# Fitting a nanobody to a helical face of sigma-24

The site on RNA polymerase subunit sigma-24 from Spirochaetota posed a mixed chemical problem: its helices displayed aromatic and aliphatic side chains among several carboxylates. A binder had to cover the greasy surface without burying unpartnered polar groups. All structures and binding effects here were computed, not measured, and may be mistaken.

Target (possibly a single domain): MNVGKNEYFTQVFDAHYTLLMRVVYRITGREDVAEEIVQEAFIKYYERVDILPRDEGVKYWLLRVVRNLALNYEKRRGRERKAVEKFFHETRTVSTHEGESSLLKQVAVEEVQAALLEVPYNLRIVLILKEYAGFNYQEIAQMLGITEGNVKVRVHRARTQLGQHLNKGEV

Starting nanobody: QVQLQESGGGLVQAGGSLRLSCAVSGITVSRKFMYWYRQAPGKQRELVAIIIGNDLQVYADSAKGRFTISRDNTKNTVYLQMDNLKPEDTAVYYCNAIRLGEKYWGQGTQVTVSS

Predicted starting complex, target first:
């Protein structure tokens, strides 16, 4: 069944917006940046919706666009990211507080997100695609243009580094 | 604590117009992705319109040319202007926002279009 341009764009947007936001937020650590990146990705898609194939590949196209935009953001924010990493090393504190599961859940989420930001970008993105977006190794390899074996190695390294950063706060 | 509250629904004759409002608290609507959905009795909720960023509006084919989504940043409110209404537009209309991968819905406002 062949629907019009705007109806098709709406279907693609509704199907993938939440996934893209989840991924890009985990990559950048900032909601405002993630909204801007995901917005630009869909604007770029809308400009091309008449010429791109109408198939399942659209998800990967969008993910590649947001990856490139997030990488550009990372490069521009190099100085600020060093300051954020220094801040977490200098001011990190952990407080265990029984009886408030929603507060404890929010604190744990923030600690994981902070630790993710300390993982180098090339490792961080494969971990996020695997753990938060639910892609298998072959899909990640196709999206990033690397081998499946390289994806497996990067996921392993990313998990190790994430664990190291989380464990720093437990002493 | 994102909250959305729709208003402006009602009974209208075919060919008439209504303007729906969605008052938003807990986030600012400027530069946010905002949606209008509708749900007719016994049917699935369907997307009607999206406003993306500052200037991109996208409409389902059933709404294109008749409906206009807009926002007023000073009132933190999103609108759906509905013109040339038809009986098949009868539904509960919901506004929706997504923040950090979570969807937030209003309570809905009833639109009834009589022939």
């Amino acid at each position: 069944m062949n629907v019009g341009k705007n109806e098709y764009f709406t279907q693609v947007f509704d199907a993938h917006y939440t996934l893209l936001m989840r991924v890009v937020y985990r990559i950048t650590g900032r909601e405002d940046v993630a909204e801007e990146i995901v917005q630009e990705a869909f604007i770029k898609y809308y400009e091309r919706v008449d010429i791109l194939p109408r198939d399942e590949g659209v998800k990967y196209w969008l993910l590649r666009v947001v990856r490139n935009l997030a990488l550009n953001y990372e490069k521009r924010r190099g100085r600020e990211r060093k300051a954020v990493e220094k801040f977490f090393h200098e001011t990190r504190t952990v407080s265990t507080h029984e009886g408030e599961s929603s507060l404890l859940k929010q604190v744990a989420v923030e600690e994981v997100q902070a630790a993710l930001l300390e993982v180098p970008y090339n490792l961080r993105i494969v971990l996020i695609l695997k753990e938060y977006a639910g892609f298998n190794y072959q899909e990640i390899a196709q999206m990033l243009g690397i081998t499946e074996g390289n994806v497996k190695v990067r996921v392993h390294r990313a998990r190790t580094q994430l664990g190291q950063h989380l464990n720093k706060g437990e002493v | 604590q994102v909250q959305l509250q729709e208003s402006g629904g009602g009974l209208v004759q075919a060919g008439g117009s209504l303007r729906l409002s969605c008052a938003v608290s807990g986030i600012t609507v400027s530069r946010k992705f905002m949606y209008w959905y509708r749900q007719a009795p016994g049917k699935q909720r369907e997307l009607v319109a999206i406003i993306i960023g500052n200037d991109l509006q996208v409409y389902a084919d059933s709404a294109k040319g008749r409906f206009t989504i807009s926002r007023d940043n000073t009132k933190n409110t999103v609108y759906l202007q509905m013109d040339n209404l038809k009986p098949e537009d009868t539904a509960v209309y919901y506004c929706n926002a997504i923040r950090l991968g979570e969807k937030y819905w209003g309570q809905g406002t009833q639109v009834t279009v009589s022939s």

Residues are numbered sequentially along each chain, not by an antibody scheme. Each candidate carried one substitution in the nanobody and was compared with the reference, the best design up to that point.

## 1. p.Ile52Lys

Ile52, in CDR2, packed against the target's Phe9, Phe13 and Gln39. With lysine there, the predicted effect was neutral, and the starting design remained the reference. The nanobody docked differently, with Lys52 touching the target's Ile43 and forming a salt bridge to Glu40. The ion pair may only have offset the lost aromatic contacts.

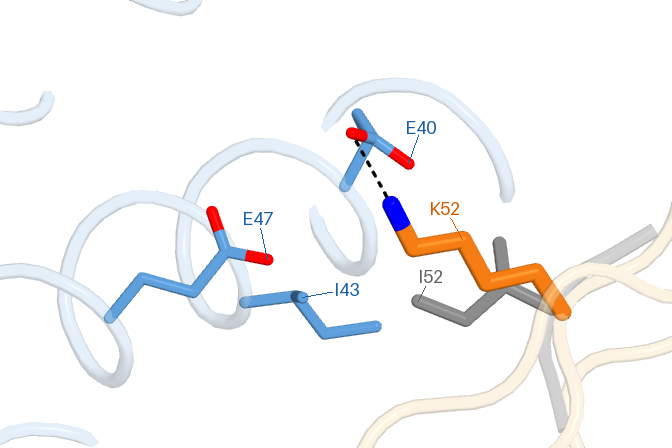
p.Ile52Lys near target Glu40, Ile43 and Glu47, with the old binder laid onto the new pose (old side chain gray, new orange, target blue). In every panel, a dashed line is a polar contact in that particular model; only those that persist from model to model count as bonds in the text.

## 2. p.Gly101His

Gly101, in CDR3, only grazed the target's Thr18. The histidine candidate was a poorer predicted binder and was dropped. It had no reliable pose, so the cause was uncertain; the loop may have needed glycine's small size or flexibility.

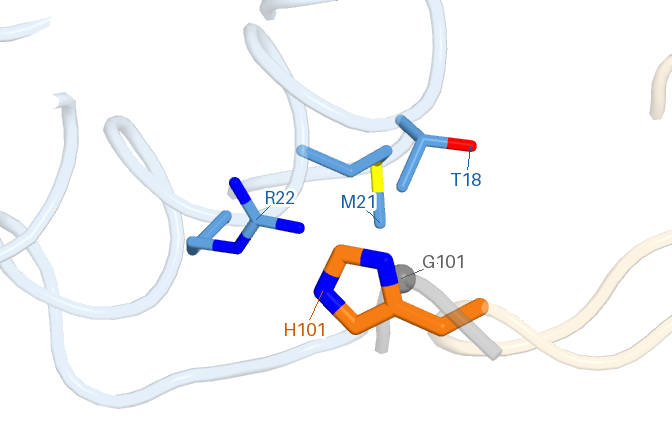
p.Gly101His with target Thr18, Met21 and Arg22.

## 3. p.Arg99Leu

Arg99, also in CDR3, lay against the target's Glu31 and formed a salt bridge with it. Leucine was expected to bind about equally well, so the reference stood. Leu99 hardly reached the glutamate, suggesting that the bridge had contributed little, as is common for solvent-exposed ion pairs.

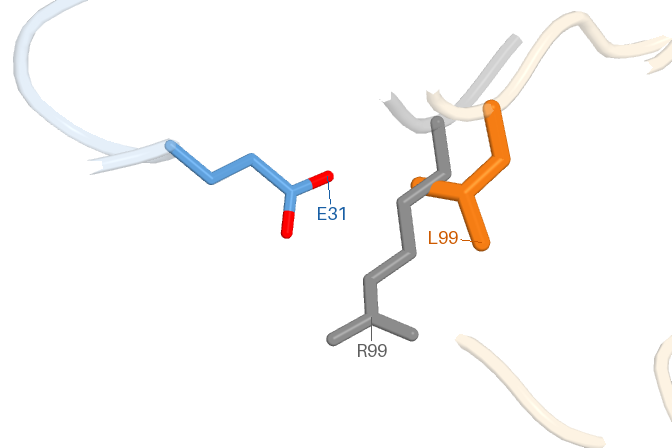
p.Arg99Leu with target Glu31.

## 4. p.Ile52Met

Methionine replaced the isoleucine that touched the target's Phe9, Phe13 and Gln39. This candidate was expected to be a stronger binder and became the reference. Met52 packed against the target's Phe9 and Tyr46. The binder's Phe33 exchanged target Tyr17 for Phe42, and its Asn54 reached target Ile43. A flexible, unbranched thioether probably fitted among the aromatic rings better than β-branched isoleucine, without adding a charge as lysine had.

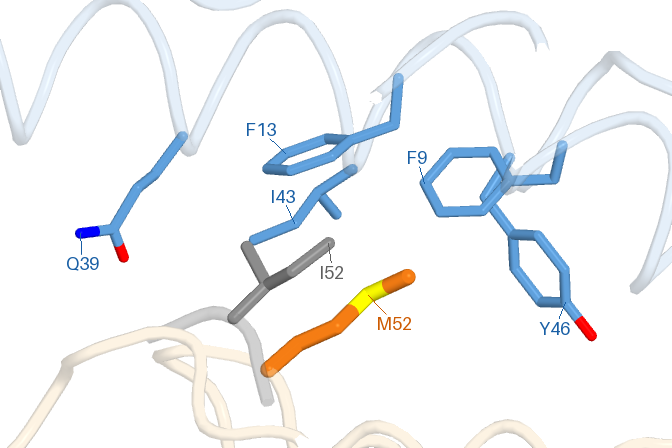
p.Ile52Met with target Phe9, Phe13, Gln39, Ile43 and Tyr46.

## 5. p.Tyr59Met

Tyr59, in CDR2, made a backbone hydrogen bond with the target's Asn6. Methionine left predicted binding essentially unchanged and was not kept. Met59 only brushed Asn6, while the binder's Met52 added a contact with target Ile43. Either both changes were minor or they cancelled.

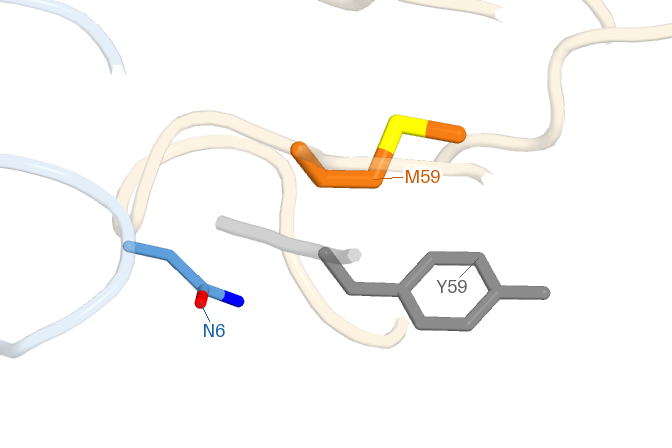
p.Tyr59Met with target Asn6.

## 6. p.Tyr59Val

Valine was next to replace Tyr59, with its backbone bond to the target's Asn6. The predicted effect was negligible, and the reference stayed. Val59 preserved that bond, and the binder's Asp61 gained one to the backbone of target Gly4. With three quite different residues tolerated, this side chain seemed to matter little.

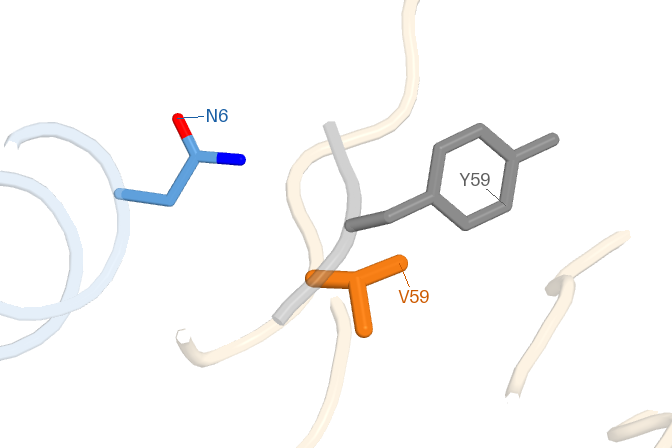
p.Tyr59Val with target Asn6.

## 7. p.Asn54Glu

Asn54, in CDR2, rested against the target's Ile43. Glutamate made a poorer predicted binder and was set aside. Glu54 held no stable contact; the binder's Met52 lost target Tyr46, and its Phe33 regained target Tyr17. Asparagine may have supported the loop shape that positioned Met52.

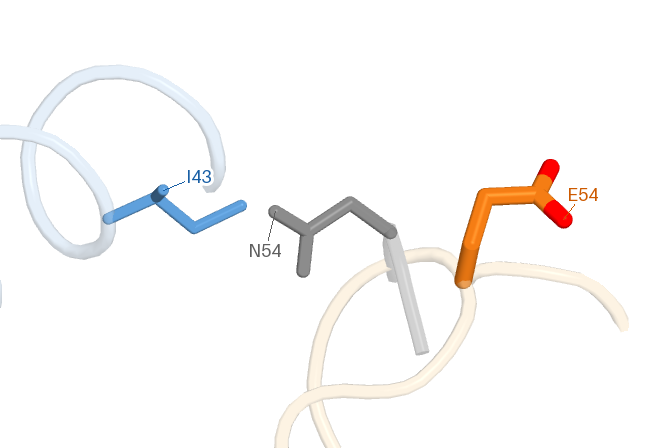
p.Asn54Glu with target Ile43.

## 8. p.Tyr35Arg

Tyr35, in CDR1, packed against the target's Phe13. The arginine candidate was expected to be neither stronger nor weaker, and was not adopted. Arg35 kept the Phe13 contact and added a salt bridge to target Asp14. The cost of desolvating the charges may have consumed any gain.

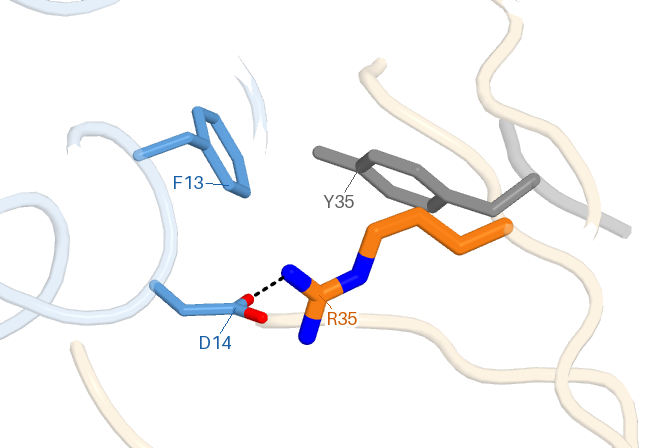
p.Tyr35Arg with target Phe13 and Asp14.

## 9. p.Phe33Tyr

Phe33, in CDR1, sat among the target's Phe13, Gln39, Phe42 and Ile43. Tyrosine had a strongly negative predicted effect and was rejected. No dependable pose emerged, but a snug, largely nonpolar pocket would plausibly offer an extra hydroxyl neither room nor a partner.

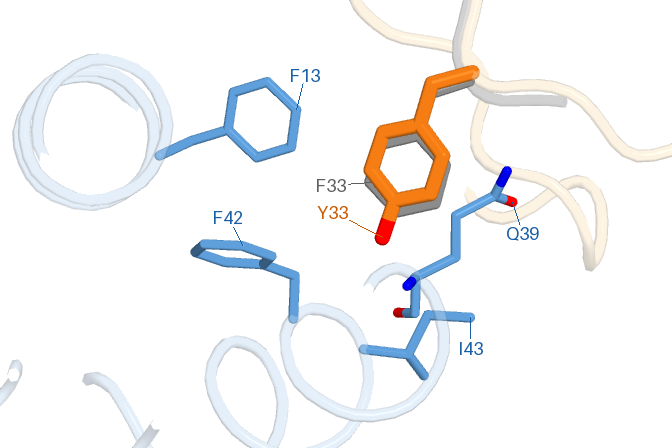
p.Phe33Tyr laid onto the reference pose, with target Phe13, Gln39, Phe42 and Ile43.

## 10. p.Lys103Asp

Lys103, in CDR3, formed a salt bridge with the target's Asp14. With aspartate, the nanobody was expected to be a much weaker binder, so lysine stayed. The candidate could not be placed with confidence. Reversing the charge probably turned attraction to this acidic surface into repulsion.

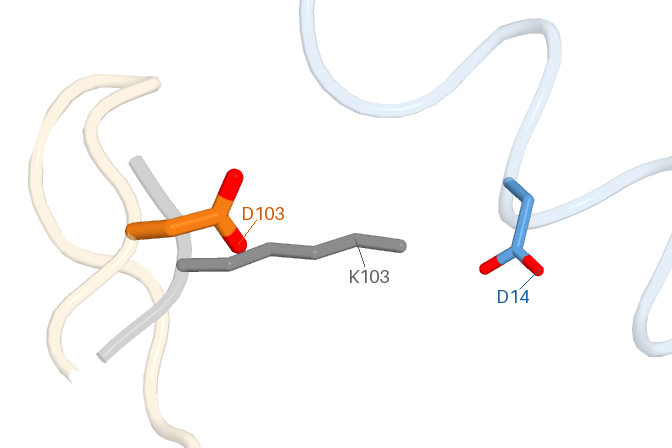
p.Lys103Asp with target Asp14.

## 11. p.Phe33Asn

Asparagine replaced the ring that contacted the target's Phe13, Gln39, Phe42 and Ile43. The result was a far poorer predicted binder, and it was discarded. As with tyrosine, there was no trustworthy pose. Both substitutions added polarity and changed size, suggesting that the pocket suited phenylalanine's plain hydrophobic ring.

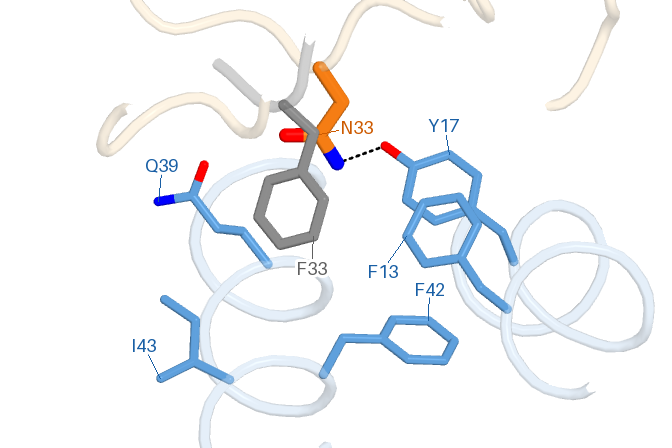
p.Phe33Asn with target Phe13, Tyr17, Gln39, Phe42 and Ile43.

## 12. p.Asn54Val

Valine took the place of Asn54, which touched the target's Ile43. The predicted effect was negative, and asparagine was retained. Val54 merely skimmed target Gln39. The binder's Met52 and Leu56 both lost target Tyr46, while its Phe33, Tyr37 and Leu56 gained target Tyr17, Asp14 and Ile43, respectively. Since charged and nonpolar replacements both cost the Met52 contact with Tyr46, loop geometry seemed a likelier explanation than polarity.

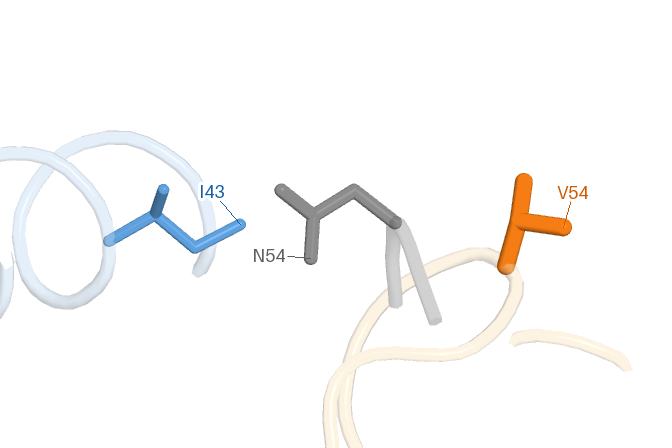
p.Asn54Val with target Ile43.

## 13. p.Arg31Thr

Arg31, in CDR1, made only glancing contact with the target's Gln39. The threonine candidate was expected to be a weaker binder and went no further. Thr31 gained a backbone hydrogen bond with Gln39, but the binder's Met52 again lost target Tyr46. That loss may have outweighed the bond, though the contacts did not explain how it arose.

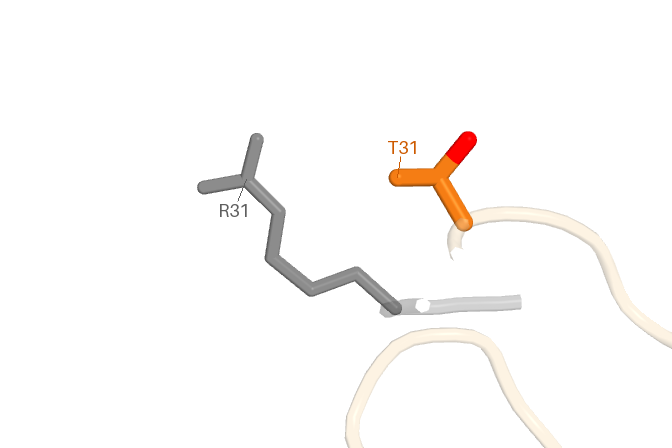
p.Arg31Thr, with no target residue near enough to be drawn.

## 14. p.Leu100Ile

Leu100, in CDR3, leaned on the target's Glu31. Its isomer isoleucine gave a far better predicted binder, which became the reference, carrying Met52 with it. Ile100 itself had no lasting target contact. Instead, the binder's Tyr35 gained packing and a hydrogen bond with target Tyr17, and its Phe33 gained a backbone hydrogen bond with target Gln39. The binder's Asn54 left target Ile43, and its Lys103 lost the bridge to target Asp14. The benefit was probably indirect, with β-branching adjusting CDR3 so that CDR1 seated better.

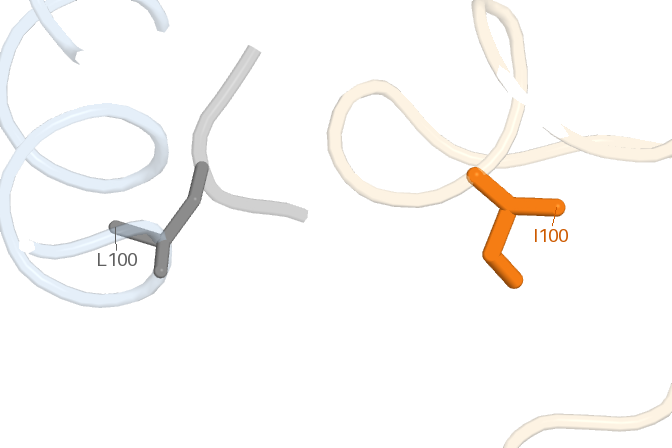
p.Leu100Ile with the old binder laid onto the new pose and no target residue near enough to be drawn.

## 15. p.Lys32Arg

Lys32, in CDR1, both packed against the target's Glu35 and paired with its charge. For arginine, the predicted effect was sharply negative, and the reference held. Arg32 kept the salt bridge but not the packing, and the pose shifted. The binder's Tyr35 lost both interactions with target Tyr17, and its Tyr37 lost packing on target Asp14. Regained contacts from the binder's Asn54, Tyr59 and Arg99 did not compensate. The bulkier guanidinium may have displaced CDR1.

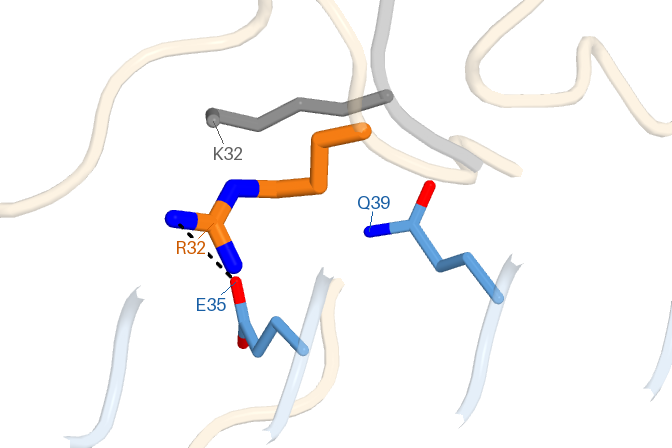
p.Lys32Arg with target Glu35 and Gln39.

## 16. p.Leu56Tyr

Leu56, in CDR2, lay against the target's Tyr46. Tyrosine was expected to make a much weaker binder and was not carried forward. Tyr56 still touched Tyr46, but the nanobody moved. Its Ile100 met target Glu31, while its Phe33 lost the bond to target Gln39 and its Tyr35 lost target Tyr17. The larger ring probably levered the interface out of position.

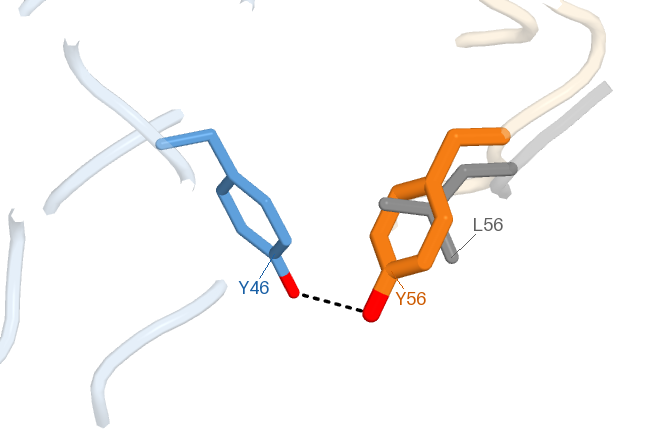
p.Leu56Tyr with target Tyr46.

## 17. p.Val58Ile

Val58, in CDR2, nestled against the target's Asn6, Phe9 and Tyr46. The isoleucine candidate was a far poorer predicted binder, so valine remained. Ile58 kept all three neighbors, yet the pose shifted, separating the binder's Tyr35 from target Tyr17 and its Leu47 from target Phe13. The binder's Arg99 and Ile100 returned to target Glu31, and its Lys103 to target Asp14, without making up the difference. One extra methylene was apparently too much for this space.

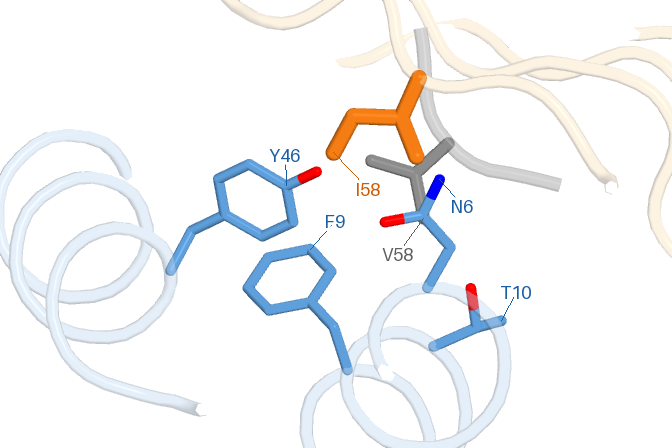
p.Val58Ile with target Asn6, Phe9, Thr10 and Tyr46.

## What the predictions favored

The best design was candidate 14, combining p.Ile52Met and p.Leu100Ile. It was expected to be a much stronger binder than the starting nanobody, although confidence in its modelled interface was only moderate.

Final nanobody: QVQLQESGGGLVQAGGSLRLSCAVSGITVSRKFMYWYRQAPGKQRELVAIIMGNDLQVYADSAKGRFTISRDNTKNTVYLQMDNLKPEDTAVYYCNAIRIGEKYWGQGTQVTVSS

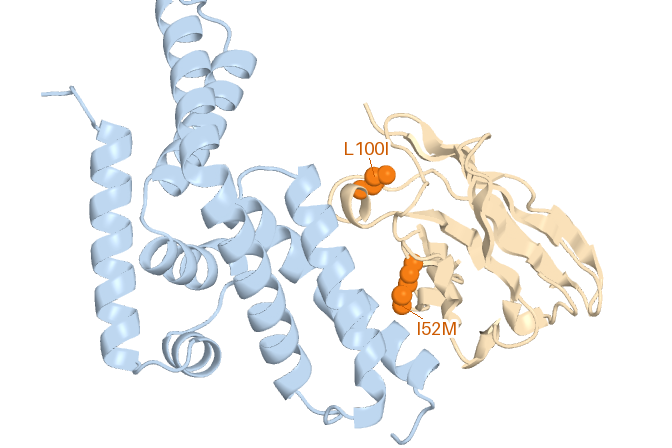
The final complex, with the target pale blue, the binder pale orange and the side chains of p.Ile52Met and p.Leu100Ile as orange spheres.

The predictions favored close, nonpolar coverage of the target's Phe9, Phe13, Phe42, Ile43 and Tyr46. On the binder, that meant phenylalanine at 33, flexible methionine at 52, leucine at 56 and compact valine at 58, supported by Leu47, Ile50 and Ile98. Isoleucine at 100 and asparagine at 54 seemed to help through loop shape. Once Ile100 was present, every large predicted loss coincided with the binder's Tyr35 leaving target Tyr17.

Around that core, the models favored lysine at binder position 32, facing target Glu35, and lysine over aspartate at 103, which finally paired with target Glu31. Arg31 and Gly101 of the binder were also best left alone, whereas 59 and 99 tolerated the changes tried. Extra salt bridges brought no predicted gain by themselves. The things to avoid were polar groups at binder position 33, negative charge at 103, and added bulk at 32, 56 or 58, where even a conservative substitution could keep its local partners yet unseat the rest of the interface.